The target was a DUF4440 domain-containing protein from Sphingomonadales.

Target sequence: MITALALLIAQSAAPAPAAIPPIETARETIAAQDSALFWAAFEGCDGDKVRRYLTDDFRMIHDVGGLVVESGDEFAQQIAQSCTDREEGGPQEGYLNRRLLVPGTRQVTPLGDWGVLERGGHTFHERRMRPAGTYDANDPGGPTWVQVGGARYIHVWRWMSEEGRFRLAESISVDHGAAPPYPPSLPEEGG

Starting nanobody sequence: QVQLVESGGGLVQPGGSLRLSCAASGISGNILGMGWYRQAPGKQRELVARSRRGRPLEYADSVKGRFTISRDNDKSTVYLQMNSLKPEDTAVYYCNILVFRMSRDEVETSWGQGTQVTVSS

Predicted complex (target, then binder):
């Protein structure tokens, strides 16, 4: 009798696909994932990390441009290229950007056991050297963050049961320019 | 800052051919489309040919069958092959590009400075 072969066969069972978490847990998970994804896409600048949050068939739809991204690979590659461009000697050397949620606007709604819909408002910012004071154009001021955009967004997160995680399948943005200003920074803005 | 440089214009006899090129540089985003427009003296600028992602190629009726738009493999250069040229094709030809800038969640349009095409004997 071949006892070793029977043991190998008995130990080869695959794990079952994971069930979608309850909505309360999903809300917390999506809040964390949205923040981590857009940090990696913007200020944190890490295309490999961005890729892990996206489905293969990810797409991004913009109310002005229509279908602006057609896959998870395309989005992640654009981020990776942006990161390379910011390096010393690159065409965007020193560029830094940030995406912020408009506080209080995130809502997460179940889409059965298939996924969740996330809605909210977000704004986009760039770090810029403050213009030189009125007295010397060659002496740039310290860095400031300037809001350069904003929109309402709809994110569709698909539950990937084989992976036990959510991935972003669709990002739709509308009403560009309609998002309210991010709450004002501390009163150091004399201008 | 996207920069567009057109080339390949010139003087040609009726029935001749020209190939226009438009090289884009400084692209920070996804190219949504590239195209060619023209403006003859005293006329409005008009679409000649356009390539947009996920859509069929577009041509003005007056150039169908004679002109062909194409893009190179790196997708940053667009060409306009112009065959069977007529005096009515005389114009300044402009390249145009539509780009999605992810960093601003914004769609931008940029234009080249133009290249002259003159069709005369």
């Amino acid at each position: 009798m071949i006892t070793a072969l029977a043991l190998l066969i008995a130990q080869s069972a695959a794990p079952a696909p994971a069930a979608i978490p309850p909505i309360e847990t999903a809300r917390e998970t999506i809040a964390a994932q949205d923040s981590a994804l857009f940090w990696a896409a913007f200020e944190g600048c890490d295309g490999d990390k961005v890729r892990r949050y996206l489905t293969d068939d990810f797409r991004m739809i913009h109310d002005v441009g229509g279908l602006v991204v057609e896959s998870g690979d395309e989005f992640a590659q654009q981020i990776a290229q942006s990161c390379t461009d910011r390096e010393e000697g690159g065409p965007q050397e020193g560029y830094l950007n940030r995406r912020l949620l408009v506080p209080g606007t995130r809502q997460v709604t179940p889409l059965g056991d298939w996924g969740v819909l996330e809605r909210g408002g977000h704004t986009f910012h760039e770090r810029r050297m403050r213009p030189a004071g009125t007295y010397d154009a060659n002496d740039p001021g310290g860095p400031t963050w300037v809001q350069v955009g904003g929109a309402r967004y709809i994110h569709v997160w698909r539950w990937m049961s084989e992976e036990g995680r959510f991935r972003l399948a669709e990002s739709i943005s509308v009403d560009h320019g309609a998002a309210p200003p991010y709450p004002p920074s501390l009163p150091e803005e004399g201008g | 800052q996207v920069q567009l440089v057109e080339s390949g214009g010139g003087l040609v006899q009726p029935g001749g051919s020209l190939r226009l090129s438009c090289a884009a540089s400084g692209i920070s985003g996804n190219i949504l489309g590239m195209g060619w427009y023209r403006q003859a003296p005293g006329k409005q600028r008009e679409l000649v040919a356009r390539s947009r992602r996920g859509r069929p190629l577009e041509y003005a009726d007056s150039v169908k069958g004679r002109f062909t738009i194409s893009r190179d493999n790196d997708k940053s250069t667009v060409y306009l092959q112009m065959n069977s040229l007529k005096p009515e094709d005389t114009a300044v030809y402009y390249c145009n590009i539509l780009v999605f800038r992810m960093s601003r969640d914004e769609v931008e349009t940029s234009w080249g400075q133009g290249t002259q095409v003159t069709v005369s004997s």

All structures and binding effects described here were predicted by computation, not measured.

## Variant 1: position 100

The starting nanobody, which served as the first template, received tyrosine in place of Phe100, a CDR3 residue (numbered sequentially along the chain) resting against the target's Met60, His62 and Val68. Computed binding was essentially unchanged, and the template was kept. Tyrosine met the same residues, suggesting that the ring made the contact and the hydroxyl added little.

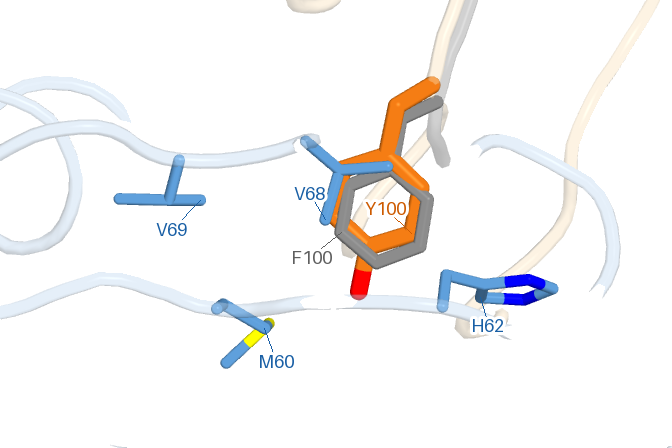
Tyrosine (orange) in place of Phe100 (gray), with target Met60, His62, Val68 and Val69 (blue). Only one of the repeated predictions is pictured each time, with dashes for its possible hydrogen bonds; the discussion ignores those that don't recur across predictions.

## Variant 2: position 32

Glycine in place of Leu32 removed a CDR1 side chain that touched target Gly65 and Val68. The predicted effect was neutral, and the change was not retained. Glycine only grazed target Leu67, and binder Asn30 lost its hydrogen bond to target Val68. New contacts may have compensated: binder Arg53 met target Leu67 and Val68, and binder Leu98 met target Gly65.

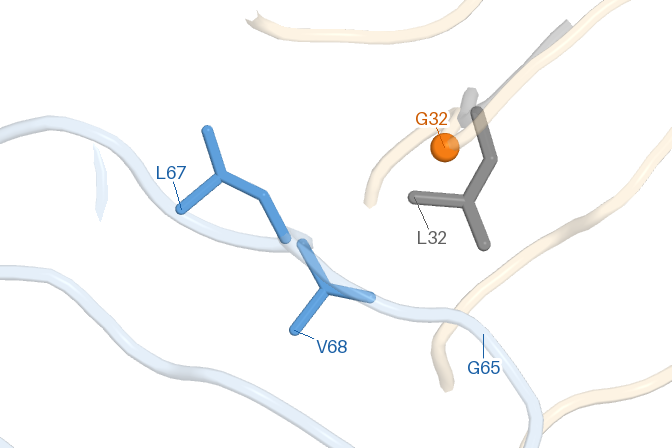
Glycine in place of Leu32, with target Gly65, Leu67 and Val68.

## Variant 3: position 29

This variant had serine in place of Gly29, a CDR1 residue in marginal contact with target Gln78. The modelled interaction held steady, so glycine stayed. Serine likewise only brushed Gln78, probably too lightly to matter. Elsewhere, binder Asp105 gained a hydrogen bond to target Ser173 without evident benefit.

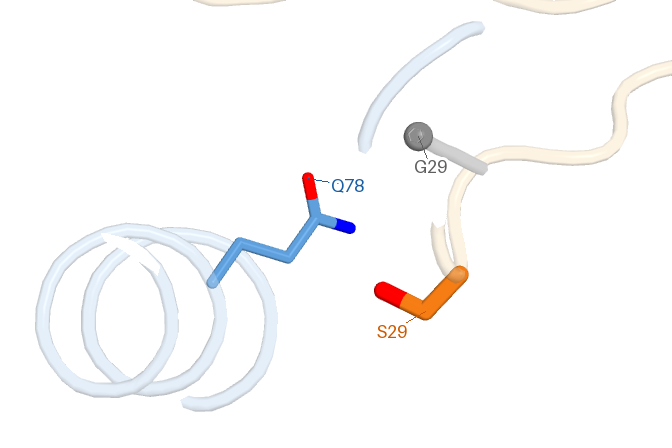
Serine in place of Gly29 near target Gln78, with the template superimposed on the new pose.

## Variant 4: positions 29 and 100

Isoleucine in place of Gly29, at the edge of target Gln78, was combined with tyrosine in place of Phe100, which lay against target Met60, His62 and Val68. Computed binding stayed about level, and neither change was adopted. Tyrosine preserved the ring's contacts, while isoleucine found no lasting partner and presumably buried little surface.

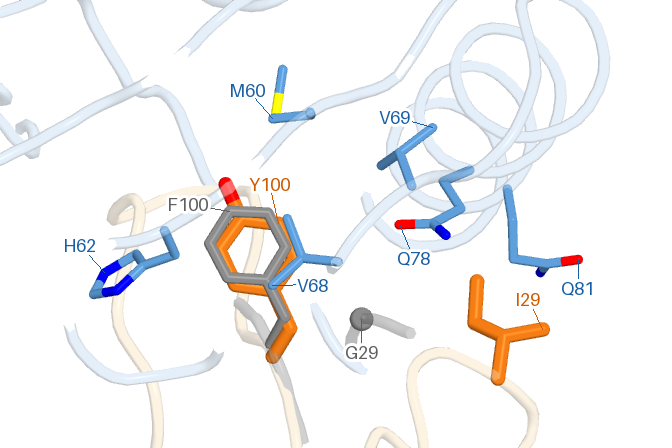
Tyrosine in place of Phe100 and isoleucine in place of Gly29, with target Met60, His62, Val68 and Gln78.

## Variant 5: position 29

Lysine in place of Gly29 put a positive charge where glycine had skimmed target Gln78. The change was computed to be neutral and was set aside. Lysine made no stable target contact, although the bond from binder Asp105 to target Ser173 appeared again. Position 29 seemed to lie outside the working interface.

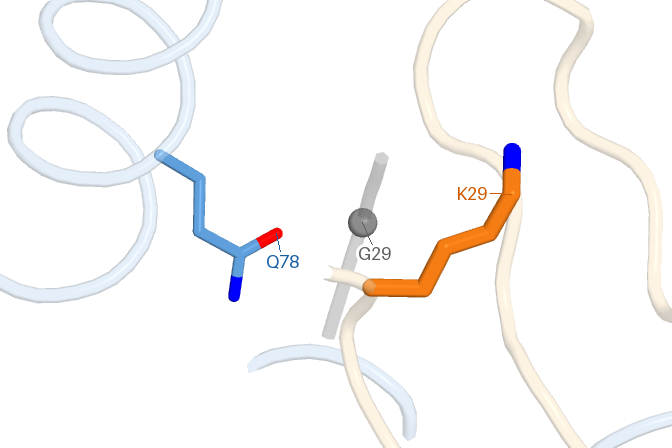
Lysine in place of Gly29, with target Gln78.

## Variant 6: positions 53 and 103

Tyrosine in place of Arg53 was paired with phenylalanine in place of Ser103. The CDR2 arginine had formed salt bridges with target Glu70 and Glu74 and a hydrogen bond to the target's Val68 backbone; the CDR3 serine had touched target Tyr95. Computed binding fell sharply, and the template stood.

Tyrosine scarcely reached Glu70, whereas phenylalanine contacted target Ser82, Tyr95 and Asn97. Losing the salt bridges was the likelier cause, although the two changes were not separated.

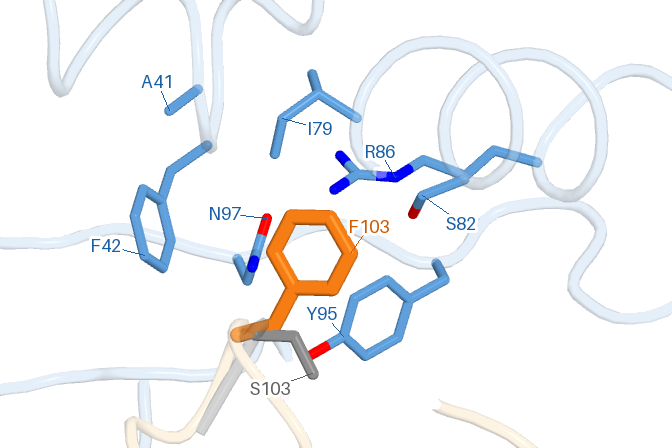
Phenylalanine in place of Ser103, with target Phe42, Ser82, Tyr95 and Asn97.

## Variant 7: position 30

CDR1 received isoleucine in place of Asn30, which had touched target Glu74 and Gln78 and hydrogen-bonded to Gln78 and the target's Val68 backbone. The predicted effect was positive, and this variant became the template.

Isoleucine gave up both hydrogen bonds but still lay against Glu74 and Gln78. A nonpolar side chain may suit the aliphatic parts of these residues while avoiding the cost of stripping water from an amide. Binder Asp105 also bonded to target Ser173, but that bond had accompanied neutral variants too.

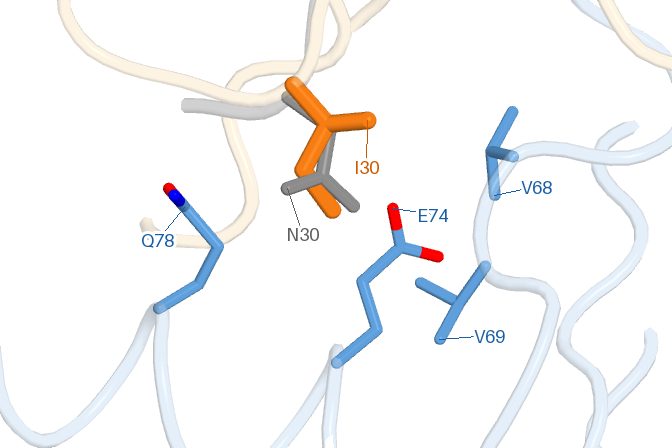
Isoleucine in place of Asn30, with target Val68, Val69, Glu74 and Gln78.

## Variant 8: positions 28 and 102

This variant carried leucine in place of Ser28, which had no consistent target partner, and isoleucine in place of Met102, which touched target Phe75, Gln78 and Ile79. The modelled interaction grew stronger, and both changes entered the template.

Leucine reached target Gln92, which also gained a hydrogen bond with binder Arg101. Isoleucine sat against target Phe42, Phe75 and Gln78. The added CDR1 contact, a less flexible side chain in the hydrophobic patch, or both could explain the gain.

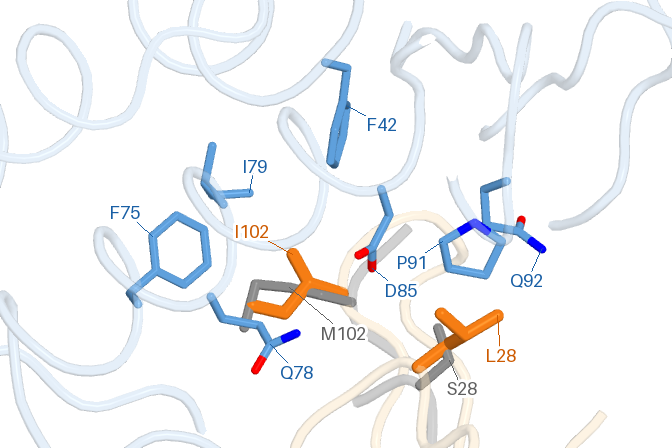
Isoleucine in place of Met102 and leucine in place of Ser28, with target Phe42, Phe75, Gln78, Ile79 and Gln92.

## Variant 9: position 105

Glutamate in place of Asp105 lengthened an acidic CDR3 residue. Aspartate had touched target Phe124 and His176, hydrogen-bonding through its side chain to target Ser173 and His176 and through its backbone to target His62 and His176. Predicted binding was much the same, and aspartate was kept. Glutamate preserved these hydrogen bonds and the Phe124 contact, which probably explained the tolerance, though binder Arg101 lost its bond to target Gln92.

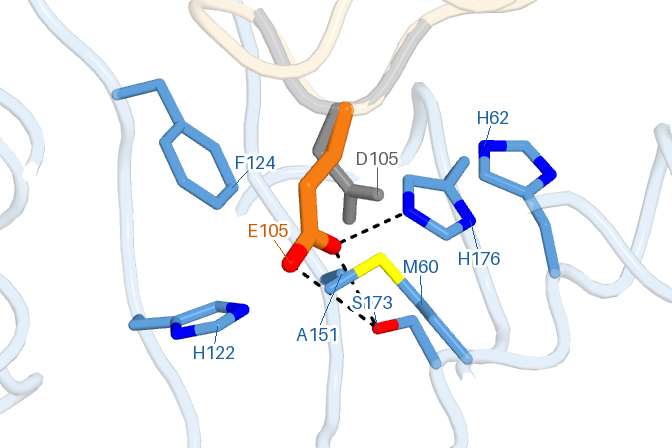
Glutamate in place of Asp105, with target His62, Phe124, Ser173 and His176.

## Variant 10: positions 53 and 103

Isoleucine in place of Arg53, the partner of target Glu70, Glu74 and Val68, came with isoleucine in place of Ser103, which hydrogen-bonded to target Tyr95 and Asn97. The pair was computed to be strongly unfavorable and was discarded.

Binder Ile53 touched target Leu67, Val68 and Glu70 but could not form salt bridges, while Ile103 bonded through its backbone to target Tyr95 and Asn97. Nonpolar contact apparently did not replace the charge, although the second change and losses elsewhere, including binder Ile102's contact with target Phe42, may have contributed.

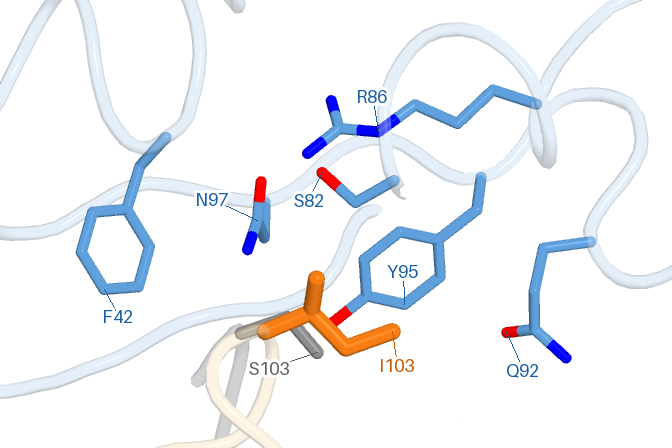
Isoleucine in place of Ser103, with target Phe42, Ser82, Tyr95 and Asn97.

## Variant 11: position 53

Lysine in place of Arg53 altered only the residue that bridged target Glu70 and Glu74 and bonded to the target's Val68 backbone. Computed binding hardly moved, and arginine remained. Lysine lost the backbone hydrogen bond but kept both salt bridges, suggesting that positive charge mattered more than arginine's shape.

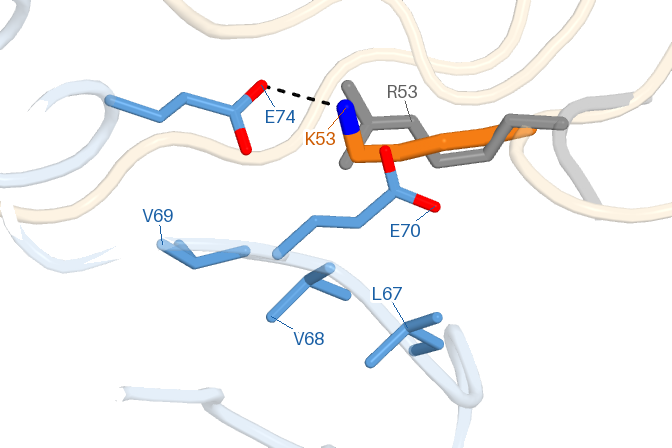
Lysine in place of Arg53, with target Val68, Glu70 and Glu74.

## Variant 12: position 28

Isoleucine in place of Leu28 reshaped the side chain beside target Gln92. No clear effect was predicted, so leucine stayed. Isoleucine also touched Gln92, a contact that seemed indifferent to where the side chain branched.

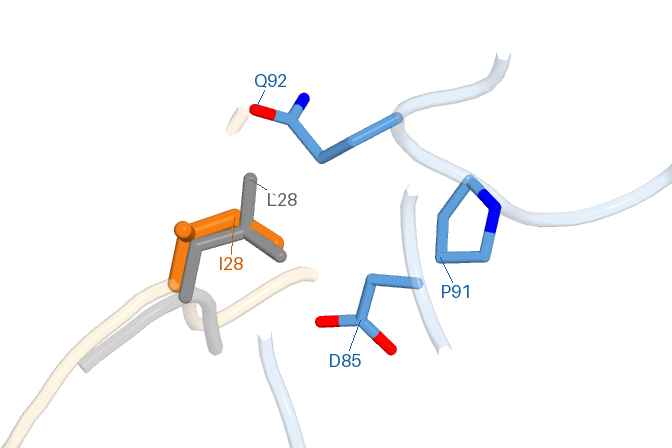
Isoleucine in place of Leu28, with target Asp85, Pro91 and Gln92.

## Variant 13: positions 30 and 53

Leucine in place of Ile30, which lay against target Glu74 and Gln78, accompanied histidine in place of Arg53, which paired with target Glu70 and Glu74. This variant was expected to be a much weaker binder and was not carried forward.

Leucine kept isoleucine's partners. Histidine, shorter than arginine and mostly uncharged at neutral pH, hydrogen-bonded to Glu70 but made no salt bridge. Binder Ile102 also lost contact with target Phe42, and binder Ser103 its bond to target Tyr95. The missing charge was again the likeliest cause, though a cost from leucine was not excluded.

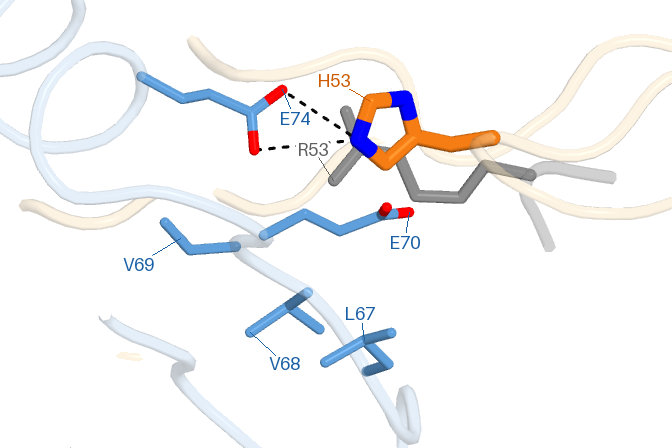
Histidine in place of Arg53, with target Val68, Glu70 and Glu74.

## Variant 14: position 103

Asparagine in place of Ser103 enlarged the residue bonded to target Tyr95 and Asn97. The modelled interaction was comparable, leaving the template as it was. Asparagine touched target Phe42, Tyr95 and Asn97 and hydrogen-bonded to target Ser82. These gains may have been offset by lost hydrogen bonds to target Tyr95 and, elsewhere, Gln92 and Ser173.

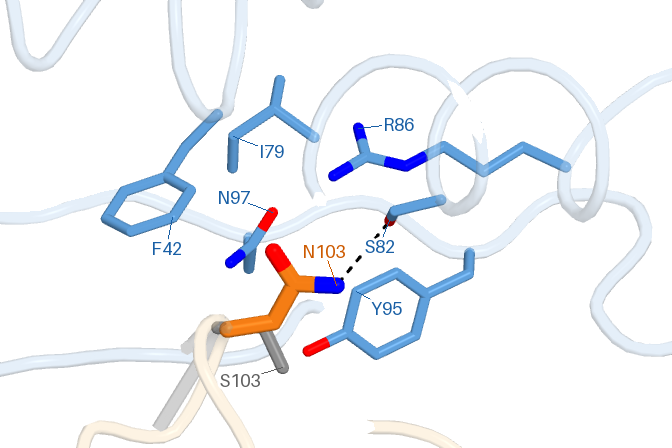
Asparagine in place of Ser103, with target Phe42, Ser82, Tyr95 and Asn97.

## Variant 15: position 32

This variant had phenylalanine in place of Leu32, which in the current template touched only target Val68. Computed binding went up, and the variant became the template.

The ring lay against target Gly65 and Val68. Binder Arg53 gained contact with target Leu67, while binder Arg101 lost its bond to target Gln92. Since glycine had been neutral here in the starting design, leucine probably contributed little, whereas a broad ring may have covered the backbone at Gly65 more effectively.

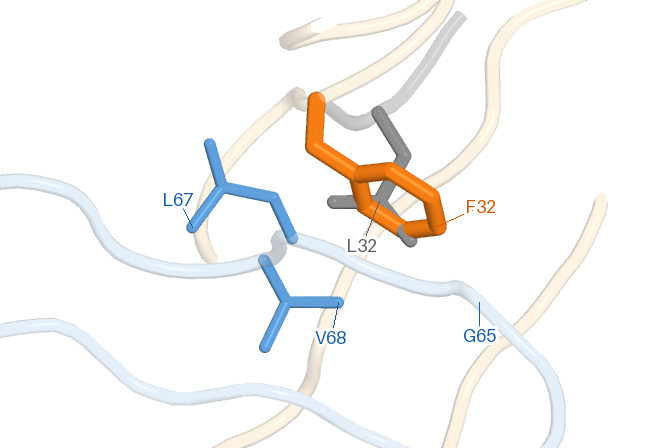
Phenylalanine in place of Leu32, with target Gly65, Leu67 and Val68.

## Variant 16: position 103

Glutamate in place of Ser103 added a negative charge where serine had touched target Tyr95 and bonded through its backbone to target Asn97. The predicted effect was negligible, and serine was retained. Glutamate contacted target Phe42, Tyr95 and Asn97 and hydrogen-bonded to target Ser82, but lacked the backbone bond, apparently an even exchange.

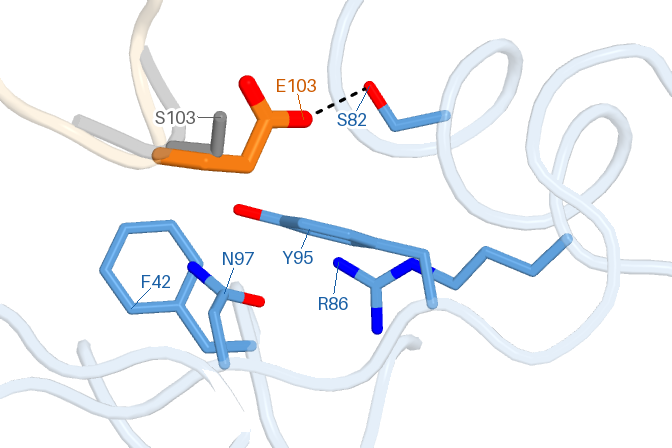
Glutamate in place of Ser103, with target Phe42, Ser82, Arg86, Tyr95 and Asn97.

## Variant 17: positions 54 and 104

Proline in place of Gly54, which grazed target Leu67, was combined with proline in place of Arg104, which formed a salt bridge with target Glu126 near the like-charged target Arg128. The modelled interaction weakened, and neither change was kept.

Binder Pro54 rested against target Leu67 and Pro104 against target Val148, while binder Ser103 traded contact with target Tyr95 for Phe42. The lost salt bridge or proline's constraint on either loop could have been responsible.

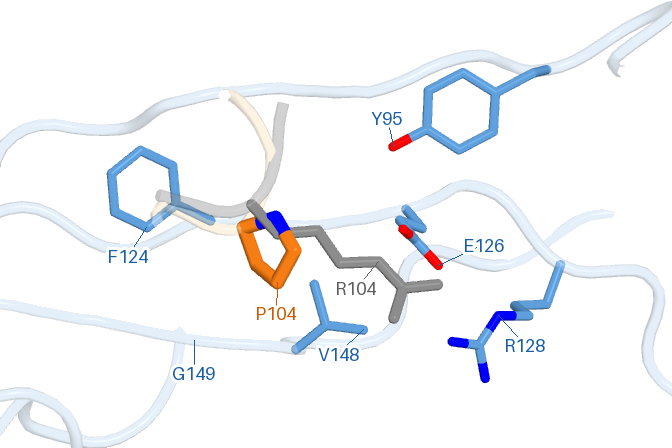
Proline in place of Arg104, with target Glu126, Arg128 and Val148.

## Final design and target preferences

The best design was variant 15, with leucine in place of Ser28, isoleucine in place of Asn30, phenylalanine in place of Leu32 and isoleucine in place of Met102. It was expected to be a far stronger binder than the starting nanobody, and its interface was predicted with confidence.

Final sequence: QVQLVESGGGLVQPGGSLRLSCAASGILGIIFGMGWYRQAPGKQRELVARSRRGRPLEYADSVKGRFTISRDNDKSTVYLQMNSLKPEDTAVYYCNILVFRISRDEVETSWGQGTQVTVSS

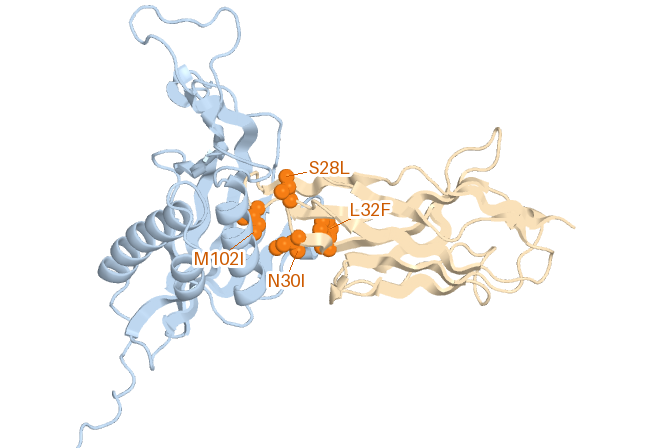
The final complex, with the target in pale blue, the binder in pale orange and side chains that differ from the start as orange spheres.

The predictions favored a nonpolar CDR1 surface, with isoleucine at binder position 30 against target Glu74 and Gln78, and phenylalanine at 32 over target Gly65 and Val68. Leucine at 28, beside target Gln92, and isoleucine at 102, against target Phe42 and Phe75, were favored as a pair. In CDR3, either phenylalanine or tyrosine at 100 covered target Met60, His62 and Val68, and either acidic residue at 105 bonded to target Ser173 and His176. Binder position 29 accepted varied side chains, and 103 accepted polar ones, without predicted gain.

The predictions also favored a long, positively charged side chain at binder position 53, facing target Glu70 and Glu74. Every large drop in computed binding involved losing that charge, though always alongside a second change. They therefore argued against uncharged residues there, and against introducing prolines together at binder positions 54 and 104.